# Mutating a nanobody against a Pseudomonas copper-binding protein

The target was a copper-binding protein from Pseudomonas aeruginosa.

Target sequence: MKTRYLYATLLLALTFGAQAETMPGMAMEDMQTQQAAATATAEGTVKAIAPDRASITVAHGAVPTLRWPPMTMRFKITPEQSHGLTVGDRVTFDFRVDAGAASIVAIRRQ

Starting nanobody, numbered sequentially rather than by an antibody scheme: EVQLVESGGGLVQAGGSLRLSCVASGINIENHFVAWYRQPPGNERDWVATIVLGLISYADSVKGRFTVSRDNAKNTLYLQMNSLEPEDTATYYCWDNDHDIWGQGTLVTVSS

Modelled complex:
Amino acid sequence: MKTRYLYATLLLALTFGAQAETMPGMAMEDMQTQQAAATATAEGTVKAIAPDRASITVAHGAVPTLRWPPMTMRFKITPEQSHGLTVGDRVTFDFRVDAGAASIVAIRRQ
Amino acid sequence: EVQLVESGGGLVQAGGSLRLSCVASGINIENHFVAWYRQPPGNERDWVATIVLGLISYADSVKGRFTVSRDNAKNTLYLQMNSLEPEDTATYYCWDNDHDIWGQGTLVTVSS
């Protein structure tokens, strides 16, 4: 899969949890600006699933609400959400981009 | 080999400015979800800023002072840091979400 730096895994987990914990002092106005990057919906093909099943890579179509073209992106996912997924699956999913993470909110195979 | 290399760190007086660079090689980061993080001495690594296409976000502690940008021709991510404070002292790392890789970091020290 990759030659990943070991402490990146630890930092990734803490950083994603810590952004809520560090409370970058986000006011409600800033939280609503963060919520402007609210849940988006996409379709795509699963290109990779991390060995720990905590992230997946999806080649997805356009995301009009974000004005994104088709592209391939890695999404944080829980092992529970990724259960039953395999590389090559076509999926429809909702995701959120906030702080340092793109996270699956909901996902299902087509 | 896919690699990210940060540079531009150094010693600066409070109120000063620095611009950090993160040069990518072996990948094109143009459309990637990329981010800056920092690790203060003796502390955990904290998120600083994210850029993915036109979506840019910042940690509250740096809003209005730091600006992230990307130069696609140079395959480089930048962090412009203004109005630096002693609390900004940290090793700064760039991270590419899509390959899950980190640079080795560049040290910024802000003296009062």
């Amino acid at each position: 899969m990759k030659t990943r730096y070991l402490y990146a895994t630890l930092l990734l987990a803490l950083t994603f949890g810590a952004q809520a914990e560090t409370m970058p002092g986000m006011a409600m106005e800033d939280m609503q600006t963060q919520q402007a990057a609210a849940t988006a919906t996409a379709e795509g093909t699963v290109k990779a699933i991390a060995p720990d099943r905590a992230s997946i890579t999806v080649a997805h179509g356009a995301v009009p609400t974000l004005r994104w073209p088709p592209m391939t992106m890695r999404f944080k996912i829980t092992p529970e959400q990724s259960h039953g997924l395999t590389v090559g699956d076509r999926v429809t999913f909702d995701f959120r981009v906030d702080a340092g993470a793109a996270s699956i909110v909901a996902i299902r195979r087509q | 080999e896919v690699q990210l290399v940060e540079s531009g760190g150094g010693l600066v007086q409070a109120g000063g400015s620095l611009r950090l660079s993160c040069v990518a090689s072996g990948i094109n980061i143009e459309n990637h979800f990329v981010a800056w993080y920092r690790q203060p001495p003796g502390n955990e690594r904290d998120w600083v800023a994210t850029i993915v296409l036109g979506l840019i976000s910042y940690a509250d502690s740096v809003k209005g002072r730091f600006t992230v940008s990307r130069d696609n021709a140079k395959n480089t991510l930048y962090l412009q840091m203004n109005s630096l404070e002693p609390e900004d002292t940290a090793t700064y790392y760039c991270w590419d979400n899509d390959h899950d890789i980190w640079g080795q970091g560049t040290l910024v020290t802000v003296s009062s």

All structures and outcomes here came from computational prediction, and none was measured in an experiment.

## 1. D98G

The first mutant removed the side chain of D98 in the binder's CDR3, which hydrogen-bonded to the backbone of target R74. Predicted affinity decreased, and the starting design remained the template. The mutant could not be placed reliably on the target. Glycine offers little contact surface and may also have loosened the loop.

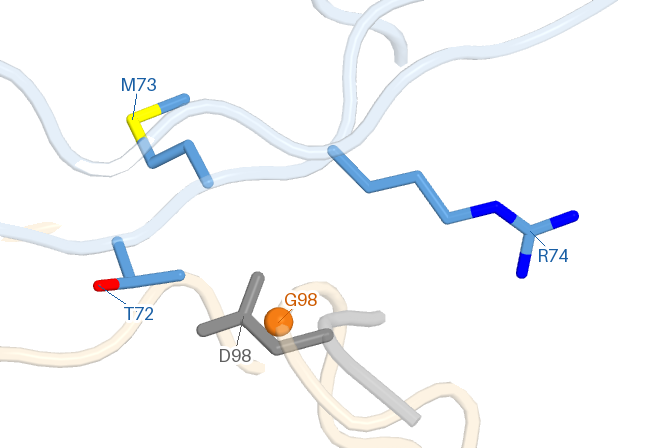
D98G beside target T72, M73 and R74, with the old side chain gray, the new residue orange and target residues blue. In every panel, a dashed line is a polar contact in that particular model; the text goes by what most predictions agree on, which may be fewer bonds.

## 2. N97W

Next door in CDR3, N97 hydrogen-bonded to both the backbone and the side chain of target R74. Replacing it with tryptophan was predicted to weaken binding. No trustworthy pose emerged, but a bulky indole probably could not reproduce the close polar pairing of a small amide.

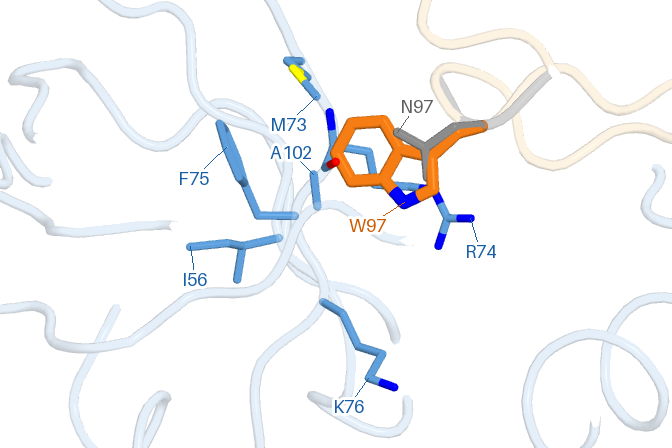
N97W laid onto the template's pose, near target M73, R74, F75 and K76.

## 3. G54N

In CDR2, G54 had no consistent contact with the target. With asparagine there, predicted affinity increased, and this mutant became the template. The pose shifted, and N54 hydrogen-bonded to target W68 and the backbone of L66. Its amide, which can both donate and accept hydrogen bonds, seemed to give the loop a new anchor.

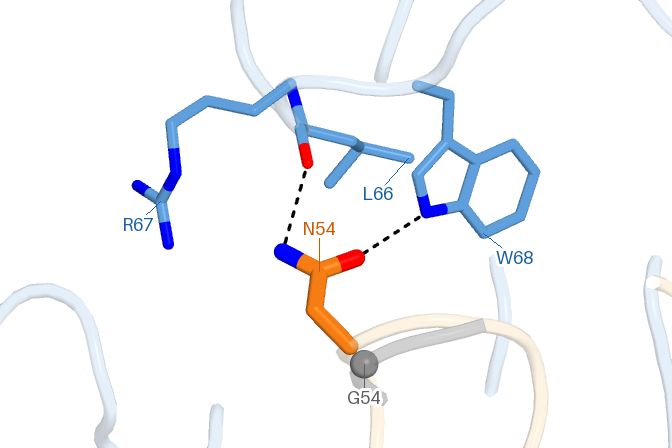
G54N with target L66, R67 and W68.

## 4. N54M

Methionine then replaced the binder's N54, the partner of target L66 and W68. The mutation was predicted to be damaging, so asparagine stayed. In an altered pose, M54 found no lasting contact, which suggested that the position needed hydrogen bonding more than it needed bulk.

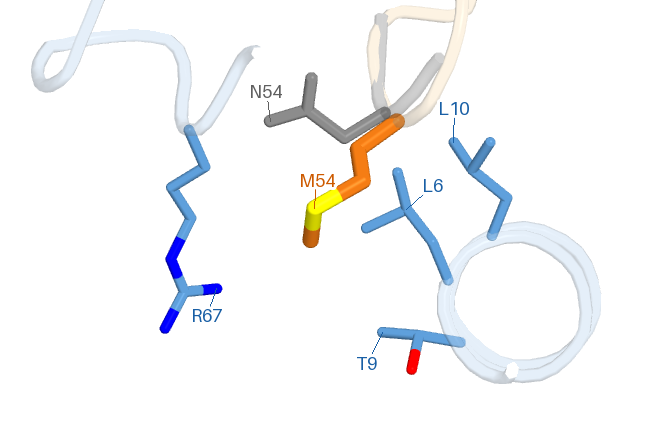
N54M with target L6, T9, L10 and R67, the old binder laid onto the new pose.

## 5. N31I

N31 in CDR1 only grazed target M71. Changing it to isoleucine lowered predicted affinity, and the mutation was dropped. I31 grazed M71 just as lightly, so the contacts did not explain the loss.

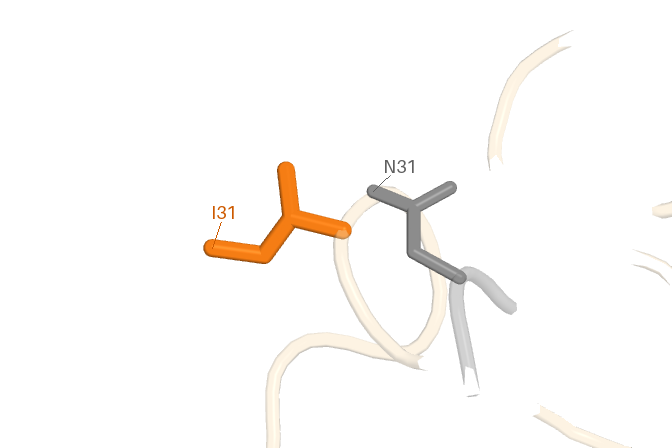
N31I, with no target residue near enough to be drawn.

## 6. L53I

L53 in CDR2, which lay against target W68, P69 and M71, was exchanged for its isomer isoleucine. This was predicted to be tolerated, with no clear gain, and the template kept leucine. I53 met the same residues, so this hydrophobic patch appeared indifferent to where the side chain branched.

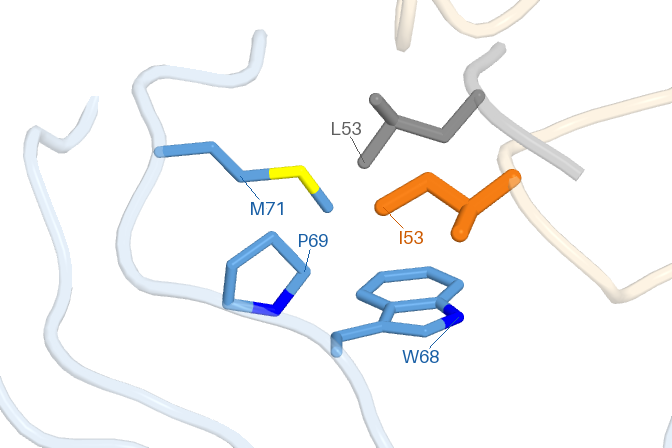
L53I against target W68, P69 and M71.

## 7. V52I/W95Y/D100N

This mutant altered both CDR2 and CDR3. The binder's V52 rested on target W68, W95 brushed target R74 and G100, and D100 lay along R74 in a salt bridge. Predicted affinity fell sharply, and none of the mutations was kept.

In a shifted pose, I52 still met W68 and Y95 gained a hydrogen bond to R74, while neutral N100 stayed against the arginine without the salt bridge. Losing the charge pair was a plausible cause, though its effect could not be separated from the other changes.

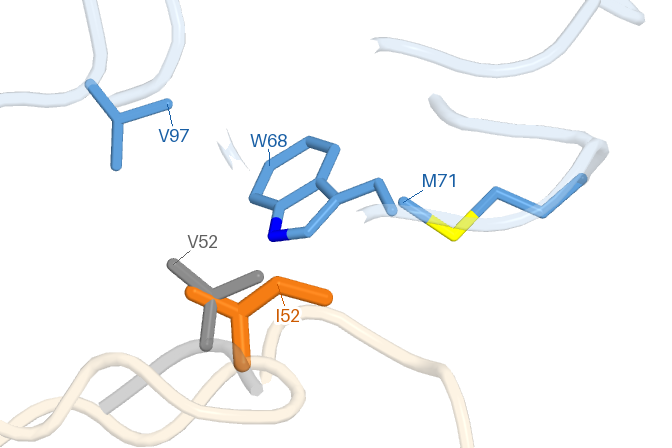
V52I with target W68, M71 and V97.

## 8. F33L/L53F/N54G

F33 in CDR1 covered target M73, V97, G100, A101 and A102. It was mutated together with L53, which sat on target W68, P69 and M71, and N54, which bonded to L66 and W68. The combination was predicted to weaken binding and was set aside.

The binder moved, and the smaller L33 reached only M73 and A102. F53 kept the leucine's partners, but G54 lost its hydrogen bonds, as did the binder's D98 its bond to target R74. Undoing the favorable G54N probably contributed, and reduced coverage at position 33 may have added to the cost.

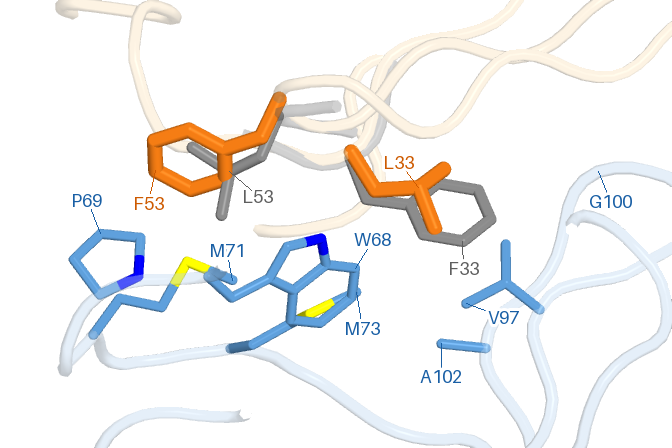
F33L and L53F near target W68, P69, M71, M73, V97 and A102, the old binder laid onto the new pose.

## 9. D98L

Leucine took the place of the binder's D98, removing the carboxylate that bonded to the backbone of target R74. The change was predicted to be advantageous and joined N54 in the template.

The pose adjusted, with L98 settling against target T72 and M73 and the binder's N97 now also packing against R74. The aspartate's hydrogen bond was evidently dispensable. Read alongside D98G, this suggested that the site rewarded nonpolar contact, which leucine could supply and glycine could not.

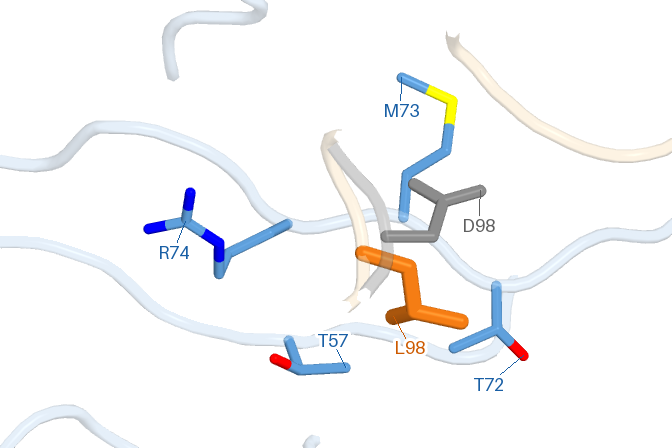
D98L with target T57, T72, M73 and R74, the old binder laid onto the new pose.

## 10. L53F/S57L/H99N

Of these binder residues, only L53 had steady partners, target W68, P69 and M71. S57 in CDR2 and H99 in CDR3 had none. Together the mutations were predicted to strengthen binding, and all three entered the template.

In the shifted pose, L57 spread across target Q35, A37, V97 and D98. F53 held W68 and P69 but left M71, and N99 remained without a stable contact. Elsewhere, framework W47 gained a hydrogen bond to the backbone of target A99, and the binder's L55 reached target A38. The surface newly covered by L57 was an attractive explanation, but no mutant tested it alone.

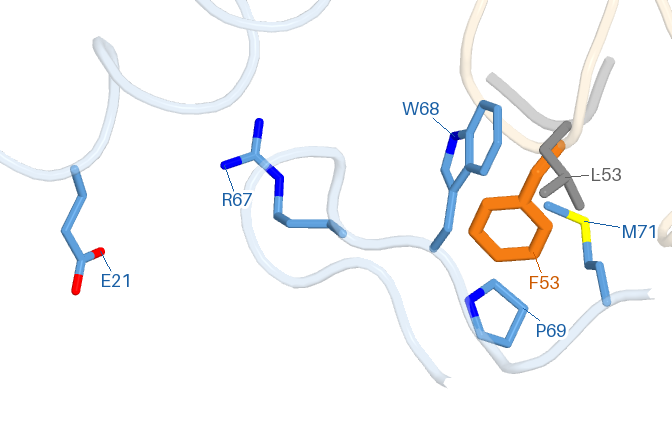
L53F with target E21, R67, W68, P69 and M71.

## 11. L55I/Y58H/L98F

In CDR2, L55 bridged target A38, W68 and V97, while Y58 skimmed target T33. In CDR3, L98 lay on target T72 and M73. Mutating all three caused a large decrease in predicted affinity, leaving the template unchanged.

I55 touched L66 and W68 but gave up A38 and V97, and H58 made no steady contact. F98 traded M73 for target T57, although the binder's V52 picked up M73. The leucines' shapes may have mattered beyond their hydrophobicity, but the loss could not be assigned to one position.

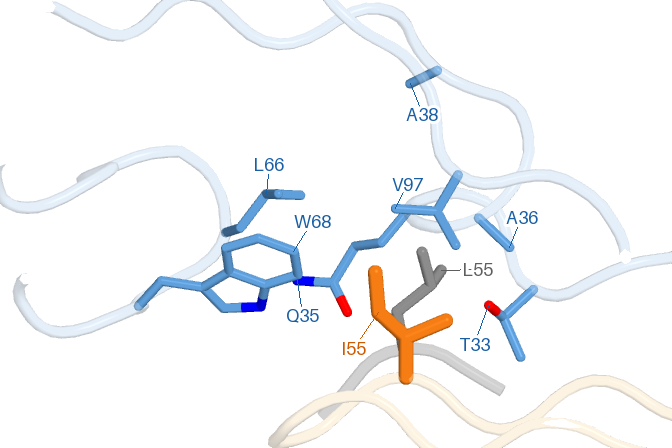
L55I among target residues including A38, L66, W68 and V97.

## 12. L57F/L98I/D100S

Here the binder residues changed were L57, on target Q35, A37, V97 and D98; L98, on T72 and M73; and D100, paired with R74. The mutant was predicted to be severely damaging and was discarded.

F57 lost Q35, I98 lay on target T57 and T72 with a backbone hydrogen bond to R74, and S100 offered R74 a hydrogen bond in place of the salt bridge. CDR2 gained contacts with target Q32, M71 and M73, but the binder's L55 released A38 and V97, and N97 lost its backbone bond to R74. The missing charge and the disturbed packing could both have contributed.

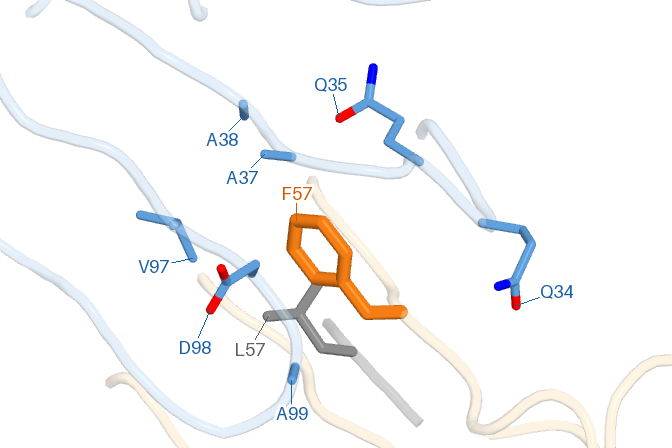
L57F near target Q35, A37, V97 and D98.

## 13. F33P

Proline replaced the binder's F33, whose ring spanned target M73, V97 and G100 through A102. Predicted affinity dropped steeply, so phenylalanine was retained. The complex could not be modelled with confidence. Proline would remove the broad aromatic face and constrain the backbone, and either might have unsettled the interface.

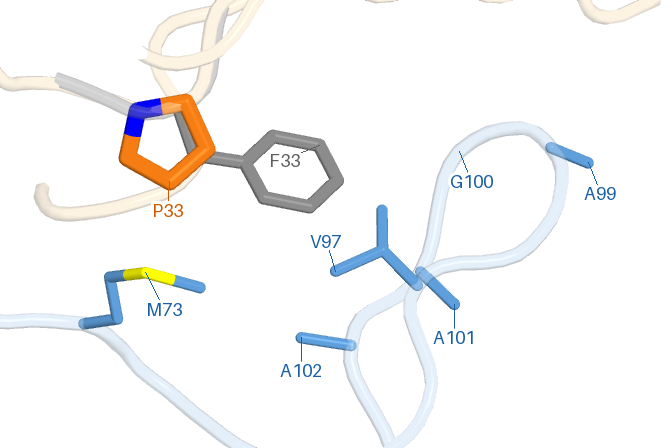
F33P laid onto the template's pose, with target M73, V97 and A99 through A102.

## 14. F53M/N54V/L98H

In the template, F53 rested on target W68 and P69, N54 bonded to L66 and W68, and L98 contacted T72 and M73. Their joint replacement was predicted to weaken binding greatly and was not carried forward.

M53 covered W68, P69 and M71, but V54 merely brushed L66. H98 kept T72 and bonded to target R74 through its backbone, while losing M73. Although framework Y37 gained a bond to the backbone of target G100, the binder's L55 left W68 and D100 lost its salt bridge. The loss of polar anchors in both loops offered a likely, if unproven, explanation.

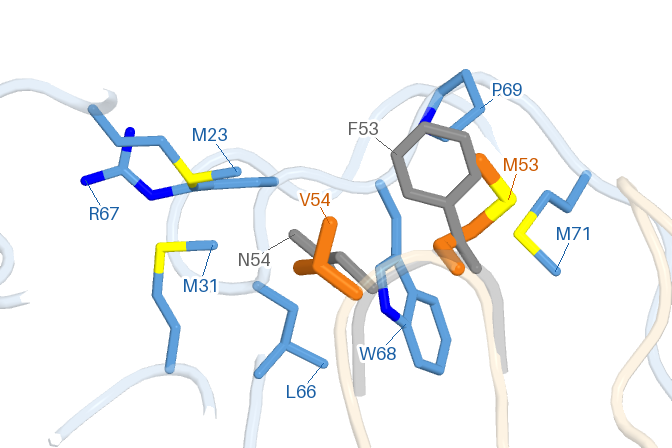
F53M and N54V near target L66, R67, W68, P69 and M71.

## 15. N54F/L57F/N97D

Phenylalanines replaced the binder's N54, bonded to target L66 and W68, and L57, seated on Q35, A37, V97 and D98. Aspartate replaced N97, a partner of target R74. Predicted affinity decreased markedly, and the template stood.

The pose changed, leaving F54 against target R67 without the amide's hydrogen bonds, while F57 exchanged A37 for target A99. D97 formed a salt bridge with R74, and new packing appeared on target M71 and M73. However, the binder's F33 lost V97 and A102, and D100 no longer packed against R74. An extra charge pair apparently could not make up for the disruption of established contacts.

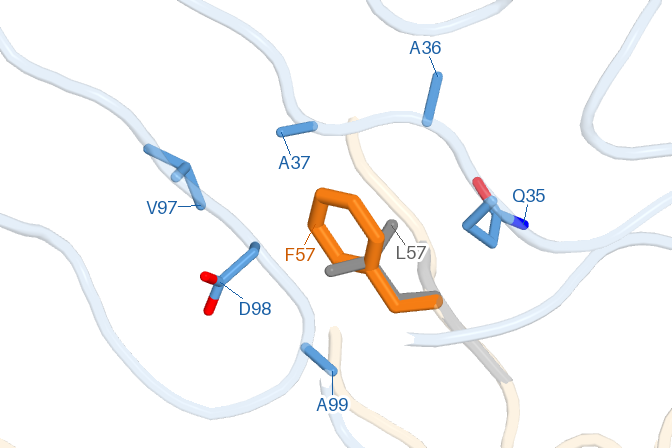
L57F with target Q35, A37, V97, D98 and A99, the old binder laid onto the new pose.

## 16. N31S

Serine was tried at N31 in CDR1, which by now lightly touched target P69 and M71. Predicted affinity was essentially unchanged, and the template kept asparagine. S31 sat more closely against M71 to no evident benefit. Given the result of N31I, this peripheral site may have preferred a small polar residue.

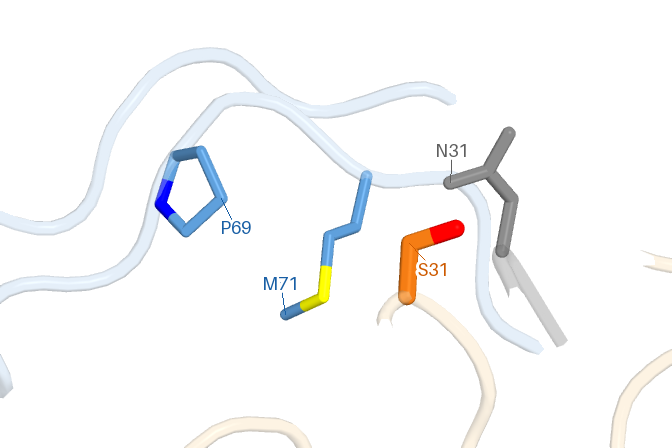
N31S beside target P69 and M71.

## 17. L55N/N97R/D100L

This mutant changed the binder's L55, which contacted target A38, W68 and V97, along with N97 and D100, which both held target R74. It was predicted to be highly damaging and was rejected. There was no dependable pose to inspect. Placing an arginine near R74 while removing the acidic partner probably made the electrostatics unfavorable, and asparagine at position 55 seemed a poor match for a nonpolar patch.

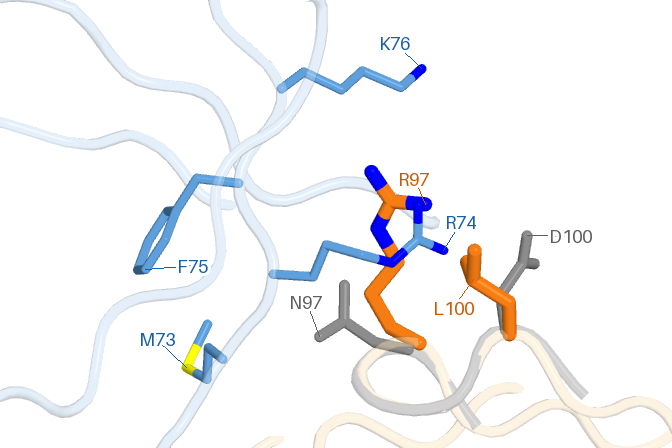
N97R and D100L laid onto the template's pose, with target M73, R74, F75 and K76.

## What this target wanted from a binder

The best design was mutant 10, which carried L53F/G54N/S57L/D98L/H99N relative to the start. Its predicted affinity was far higher than the starting nanobody's, and its interface was modelled with confidence.

Final sequence: EVQLVESGGGLVQAGGSLRLSCVASGINIENHFVAWYRQPPGNERDWVATIVFNLILYADSVKGRFTVSRDNAKNTLYLQMNSLEPEDTATYYCWDNLNDIWGQGTLVTVSS

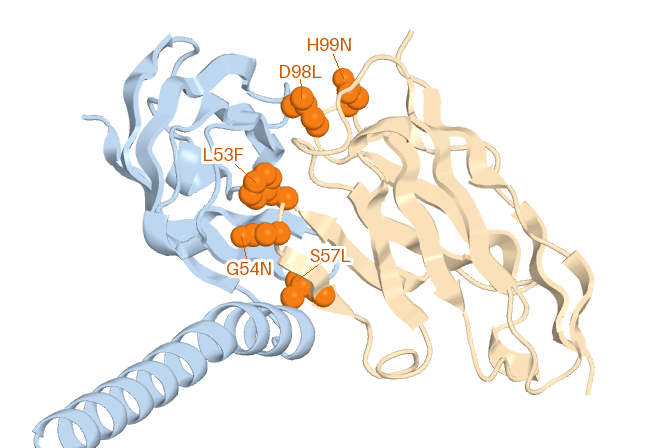
The final complex, with the target pale blue, the binder pale orange and side chains that differ from the start as orange spheres.

The predictions favored a broad hydrophobic contact with polar anchors in CDR2 and CDR3. The binder's aromatic F33 covered target M73, V97 and G100 through A102, while W47 and T50, neither of them mutated, bonded to the backbone of target A99. Nonpolar residues at binder positions 52, 53 and 55 gathered around target W68, with position 53 accepting some variety. Leucine at 57 extended the contact toward target Q35 and A37, though its benefit was seen only in combination.

The clearest single gains came from asparagine at binder position 54, bonding to target L66 and W68, and leucine at 98, lying on target T72 and M73. Target R74 was best served by a small amide at binder position 97 and a carboxylate at 100, although the evidence for the latter came only from combined mutations.

On the binder, the predictions disfavored proline at 33, isoleucine at 31, tryptophan at 97, glycine at 98 and side chains unable to make the hydrogen bonds at 54. Every combination that removed the charge at 100 or replaced a leucine at 55, 57 or 98 greatly reduced predicted affinity, even when new contacts formed elsewhere.